Interviewer: The target is a Gar1-type RNA binding protein from Thermoproteota, possibly just one domain of it.

Target sequence: MVRKLGVVLHATRNGYIVVKPEDTKQLPPLGIPVYDRELRKKYGTILDVIGPVDNPLIVVKPESKEILKTVKSGEELYYVPPRPPRRRKRRGGGRPSGRRGKGGRRAPGGAGERRRGGKG

Starting minibinder: MSPEERERARRLMSELHIAYRRLLRGEVSALRDFERAGRELIELAPGGYYAREIMRMLEELAERHPDERVRRVARELIRMAERRPGFSPQ

Designer: Every structure and binding outcome here is computed, not measured.

Interviewer: The first trial changes the binder's Arg11 to Lys. In the first helix, that arginine rests against the target's His10. What happens?

Designer: Predicted affinity decreases. Lysine keeps the charge and still touches His10, so the contacts don't explain the drop.

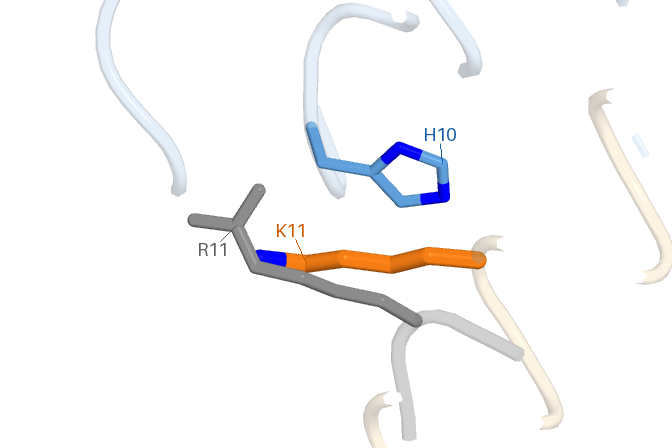
Arg11 to Lys beside the target's His10, with the old side chain gray, the new one orange and target residues blue. These views use one predicted model apiece and draw its polar contacts as dashes; only those that persist from model to model count as bonds in the text.

Interviewer: Next, Arg11 to Lys comes with Ser14 to His and Glu15 to Thr. Ser14 grazes the target's His10, Val18, Ile50 and Leu57. Glu15 touches the target's Thr12 and holds its Arg13 by a salt bridge and a hydrogen bond to the backbone.

Designer: This scores far below the starting design, with no reliable binding arrangement. Losing the salt bridge could matter, but the three substitutions can't be separated.

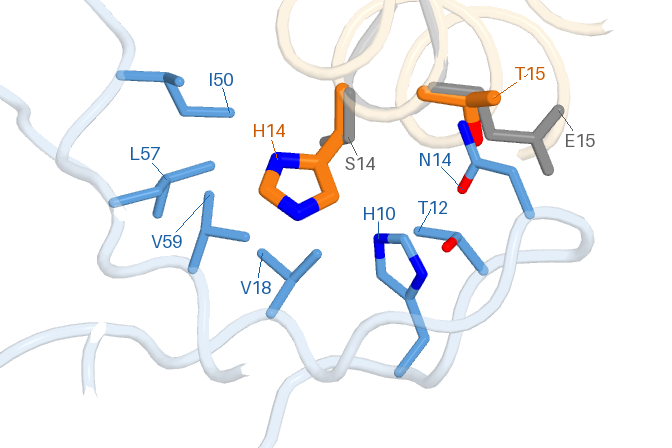
Ser14 to His and Glu15 to Thr, overlaid on the earlier pose near the target's His10, Asn14 and Val18.

Interviewer: What about Ile18 to Tyr, Asp33 to Ile and Tyr49 to Gln? Ile18 sits against the target's Tyr16 and Val59. Asp33, in the second helix, meets the target's Asn14, and Tyr49, in the third, brushes its Pro52.

Designer: They are predicted to diminish binding sharply, leaving the placement uncertain. Tyrosine may be too bulky for that hydrophobic spot, or isoleucine a poor partner for the polar Asn14.

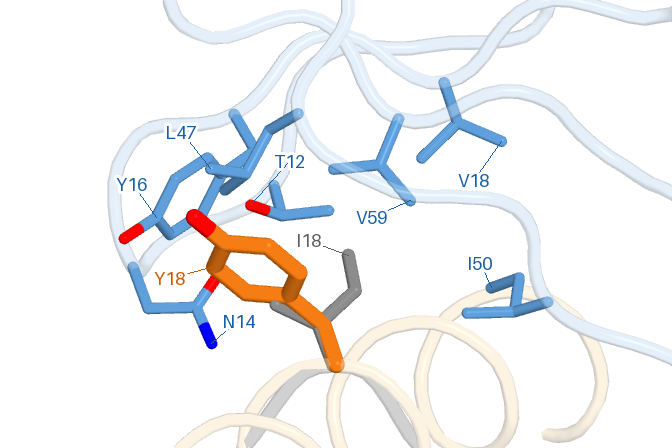
Ile18 to Tyr, overlaid on the earlier pose near the target's Tyr16, Val18 and Val59.

Interviewer: Now Arg25 to Glu, Arg36 to His and Pro66 to Ser. Arg25 forms a salt bridge with the target's Asp48, Arg36 lies against its like-charged Arg13, and Pro66 is in a loop without lasting target contact.

Designer: The variant is far inferior by the score and has no dependable pose. Any relief of repulsion at Arg13 may be outweighed by putting a negative charge beside Asp48.

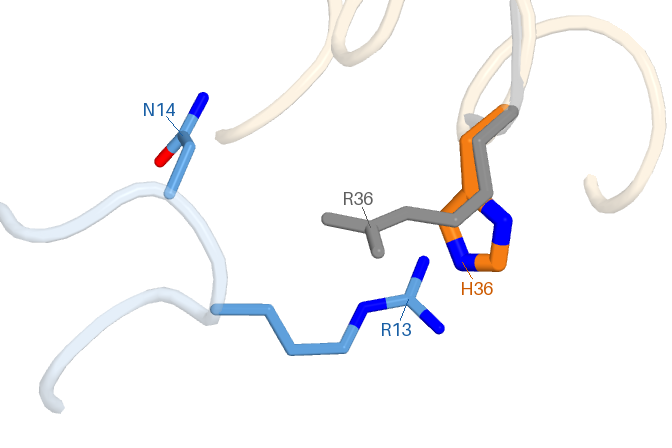
Arg36 to His, overlaid on the earlier pose beside the target's Arg13 and Asn14.

Interviewer: And Arg11 to Asp, Arg22 to Glu and Asp33 to Asn? Arg22 leans on the target's Tyr16 and hydrogen bonds to it, while the other two touch its His10 and Asn14.

Designer: Predicted affinity decreases steeply, and the binder finds no clear position. Two charge reversals on the binding helix are plausible causes, though neither is isolated.

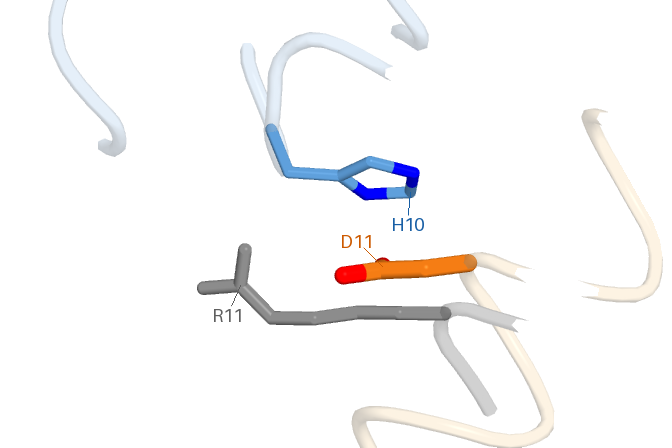
Arg11 to Asp beside the target's His10.

Interviewer: Suppose the only substitution is Arg22 to Leu, at that same contact with Tyr16.

Designer: That is predicted to boost binding, and it becomes the best design so far. Leucine gives up the hydrogen bond but still lies against Tyr16, and the binder's Arg25 gains a hydrogen bond to the backbone of the target's Leu47. Hydrophobic contact with the ring seems to be enough here.

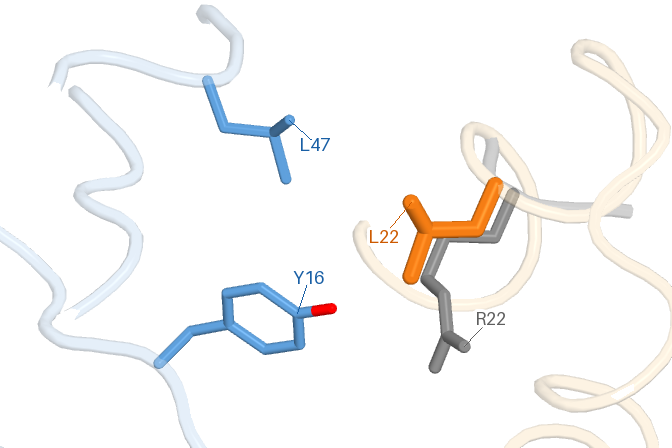
Arg22 to Leu with the target's Tyr16 and Leu47.

Interviewer: With Leu22 kept, the next trial has Ala19 to Pro, Arg21 to His and Tyr49 to Glu. Arg21 makes a salt bridge with the target's Asp48. The other two only skim its Asn14 and Pro52.

Designer: It scores far below the best design so far, without a credible pose. Proline tends to break helices, and histidine is shorter than arginine and mostly uncharged, so either could be responsible.

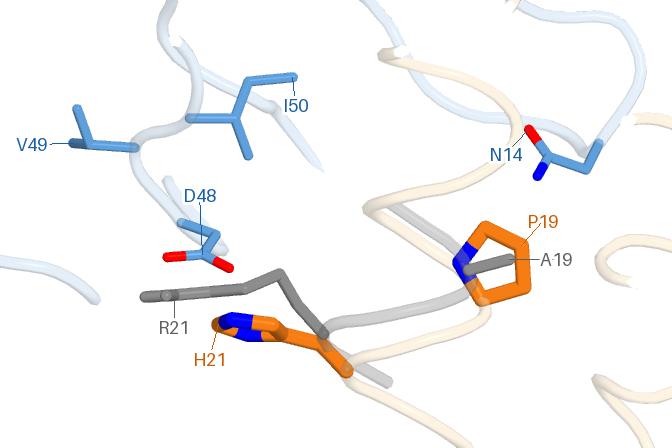
Arg21 to His and Ala19 to Pro near the target's Asp48 and Asn14.

Interviewer: Ser14 to His and Glu15 to Thr return, now with Gly38 to Met. Ser14 still only grazes the target, Glu15 engages its Thr12, Arg13 and Asn14, and Gly38, in the second helix, makes no steady contact.

Designer: Predicted affinity increases, and all three are carried forward. The binder's His14 hydrogen bonds to the target's His10 and nestles against His10, Val18 and Leu57, apparently filling space serine left open. Thr15 loses the salt bridge but keeps contact and a backbone hydrogen bond with the target's Asn14. The binder's Arg36 leaves the like-charged Arg13, and Met38 stays off the interface.

Since the same pair fared badly alongside Lys11, Arg22 and Gly38, context evidently matters, and no single substitution earns the credit.

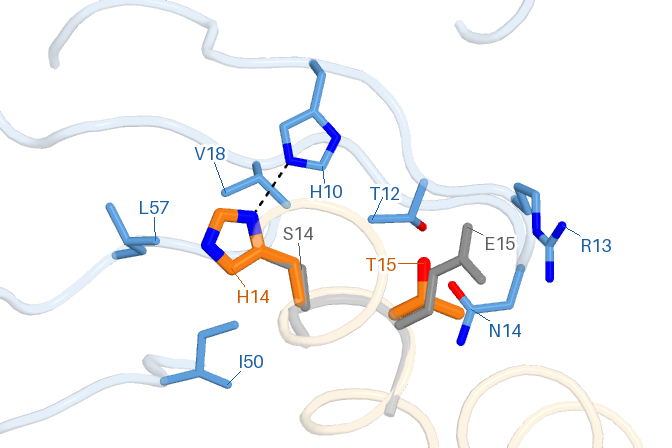
Ser14 to His and Glu15 to Thr near the target's His10, Asn14, Val18 and Leu57, with the old binder overlaid on the new pose.

Interviewer: Then His14 to Asn, Arg25 to Met and Glu60 to Leu? The first two hold the target's His10 patch and Asp48, while Glu60, in the third helix, has no regular partner on the target.

Designer: These are predicted to diminish binding greatly, and no convincing complex emerges. Asparagine probably fills less of the patch, and methionine cannot form a salt bridge.

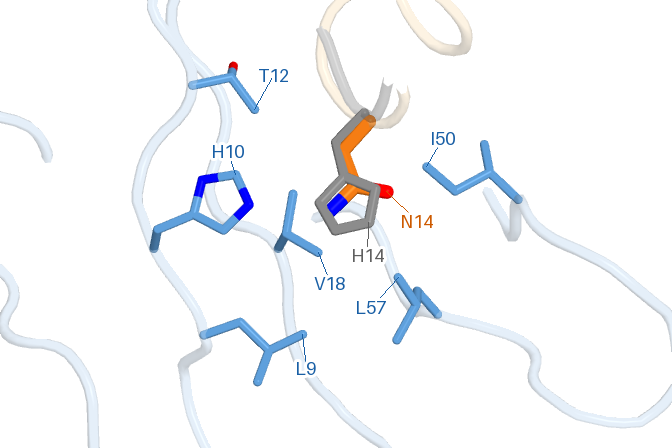
His14 to Asn, overlaid on the earlier pose near the target's His10, Val18 and Leu57.

Interviewer: How does Asp33 to Tyr do alone, where aspartate touches the target's Asn14?

Designer: It is far inferior by the score, and the pose becomes unreliable. This modest-looking contact is therefore sensitive. The ring may crowd the target's loop, or the negative charge may be needed.

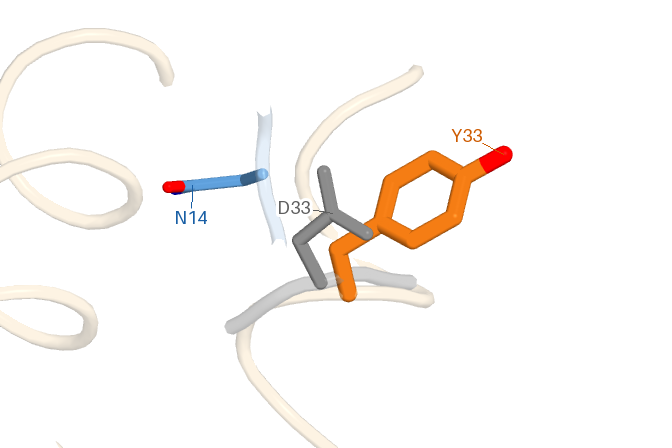
Asp33 to Tyr, overlaid on the earlier pose beside the target's Asn14.

Interviewer: Another single substitution is Arg21 to Ala, at the salt bridge with the target's Asp48.

Designer: Predicted affinity decreases heavily. The binder adopts a different pose, with Ala21 against the target's Leu9. That suggests the arginine's pairing with Asp48 helps set the binder's orientation.

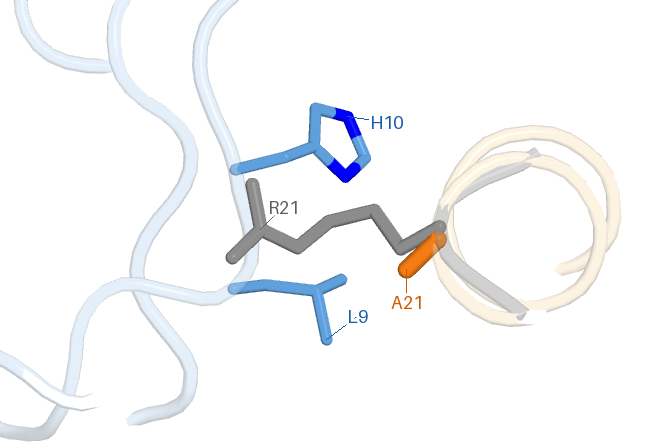
Arg21 to Ala near the target's Leu9 and His10, with the old binder overlaid on the new pose.

Interviewer: What of Arg11 to Lys, His17 to Met and Met57 to Ile? Arg11 touches the target's His10 and His17 its Ile50. The binder's Met57, in the third helix, has no stable target contact.

Designer: The variant is superior by the score and becomes the best design so far. Lys11 and Met17 keep those partners, Ile57 stays off the interface, and the pose shifts so that the binder's Ile18 also meets the target's Thr12. Flexible, nonpolar methionine may suit Ile50 better than histidine does. Lys11 alone lowered the starting design's score, so it may just be carried along.

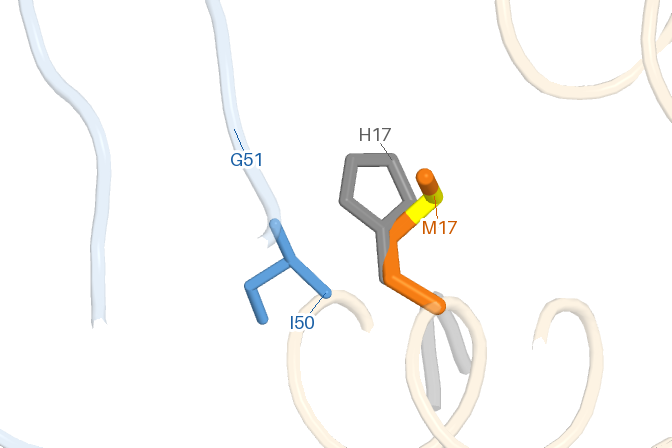
His17 to Met beside the target's Ile50 and Gly51.

Interviewer: From there, take Arg21 to Met, Arg25 to Glu and Ala37 to Glu. Both arginines pair with the target's Asp48, and Arg25 also touches Leu47 and hydrogen bonds to its backbone. Ala37 brushes the target's Arg13.

Designer: That scores far below the best design so far, with no trustworthy placement. Asp48 would lose its positive partners and face a glutamate, a likely explanation.

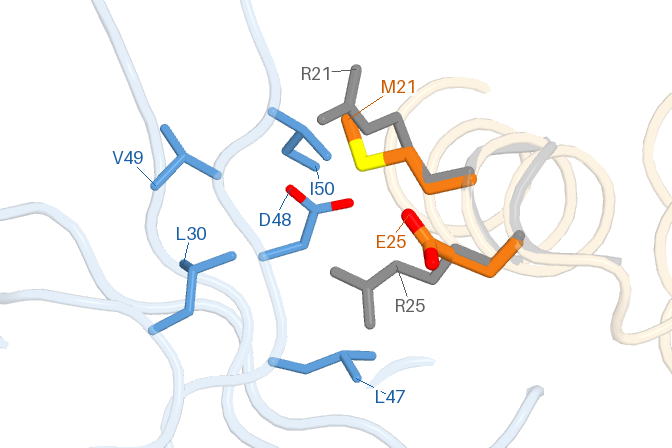
Arg21 to Met and Arg25 to Glu, overlaid on the earlier pose near the target's Leu47 and Asp48.

Interviewer: And Lys11 to Trp, Ala19 to Leu and Glu40 to Gln? Lys11 rests on the target's His10, Ala19 skims its Asn14, and Glu40, in the second helix, forms a salt bridge with its Arg13.

Designer: Together they are predicted to diminish binding severely, and the pose is unresolved. The larger side chains may crowd the interface, while neutral glutamine gives up the salt bridge.

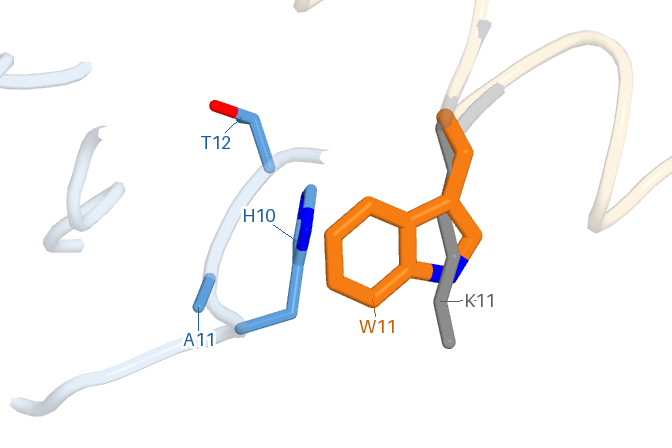
Lys11 to Trp, overlaid on the earlier pose near the target's His10, Ala11 and Thr12.

Interviewer: Next come His14 to Thr, Thr15 to Ser and Glu40 to Arg. These meet the target's His10 patch, Asn14 and Arg13, respectively.

Designer: The result is much inferior by the score. The binder's Thr14 touches only Val18, Ser15 keeps just the backbone hydrogen bond, and Arg40 and Arg36 both sit by the like-charged Arg13. The pose shifts, and Met17, Ile18 and Arg25 stop packing against the target's Ile50, Thr12 and Leu47. Looser packing and repulsion probably both contribute.

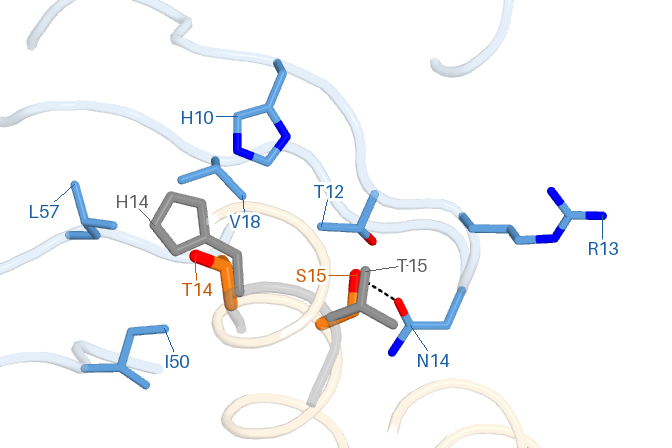
His14 to Thr and Thr15 to Ser near the target's His10, Asn14, Val18 and Leu57.

Interviewer: Consider Leu12 to Met, Ala19 to Val and Arg25 to Lys. The first two lightly touch the target's Arg13 and Asn14, and Arg25 engages its Leu47 and Asp48.

Designer: Predicted affinity decreases by a wide margin. Lys25 keeps the salt bridge but loses Leu47, Met12 has no steady contact, and Val19 still only skims Asn14. As the pose shifts, Thr15 loses its backbone hydrogen bond and Ile18 leaves the target's Thr12. Charge alone may not replace arginine's reach and hydrogen bonding, though the other substitutions could share the blame.

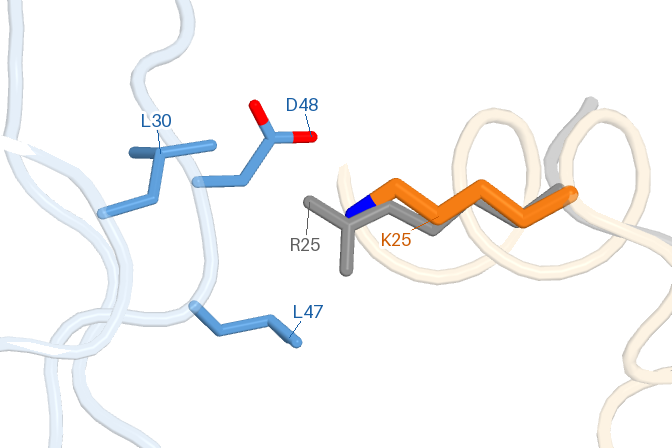
Arg25 to Lys with the target's Leu30, Leu47 and Asp48.

Interviewer: What about Leu12 to Met, Asp33 to Glu and Ala37 to Gly? Asp33 touches the target's Asn14, and the other two brush its Arg13.

Designer: This scores below the best design so far. The pose shifts, Met12 and Glu33 make no lasting contact, and Gly37 still grazes Arg13. Glutamate retains the charge, so aspartate's short length may matter, although glycine could also loosen the helix.

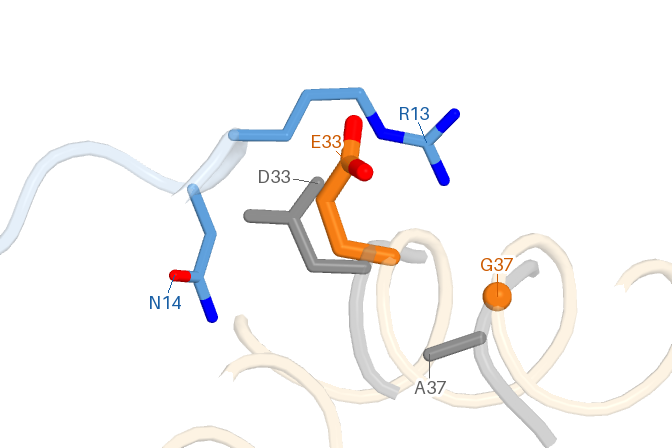
Asp33 to Glu and Ala37 to Gly beside the target's Arg13 and Asn14.

Interviewer: Which design comes out best overall?

Designer: The one carrying Arg11 to Lys, Ser14 to His, Glu15 to Thr, His17 to Met, Arg22 to Leu, Gly38 to Met and Met57 to Ile. It scores far above the start, with a confidently predicted interface.

Final sequence: MSPEERERARKLMHTLMIAYRLLLRGEVSALRDFERAMRELIELAPGGYYAREIMRILEELAERHPDERVRRVARELIRMAERRPGFSPQ

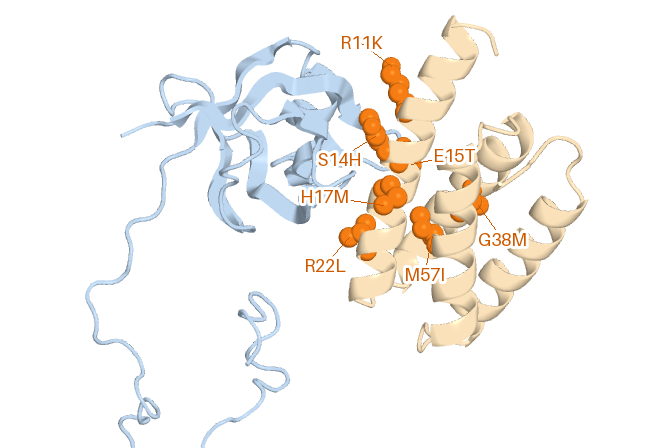
The final complex, with the target pale blue, the binder pale orange and side chains that differ from the start as orange spheres.

Interviewer: So what does this target want from a binder?

Designer: The predictions favor a first helix that lays nonpolar side chains on the target's strands: Met17 on Ile50, Ile18 on Thr12, Tyr16 and Val59, and Leu22 on Tyr16. The binder's His14 supplies both bulk and a hydrogen bond at the target's His10, with Lys11 alongside, and Thr15 meets the target's Asn14.

Around that core, they favor arginines at positions 21 and 25 for the target's Asp48, and, from the second helix, Glu40 for its Arg13 and a short Asp33 at its Asn14.

They disfavor removing Arg21 or putting a bulky ring at position 33, both shown by single substitutions. Less certainly, they argue against acid near Asp48, added positive charge near Arg13, shrinking the binder's His14 and replacing its Ala19.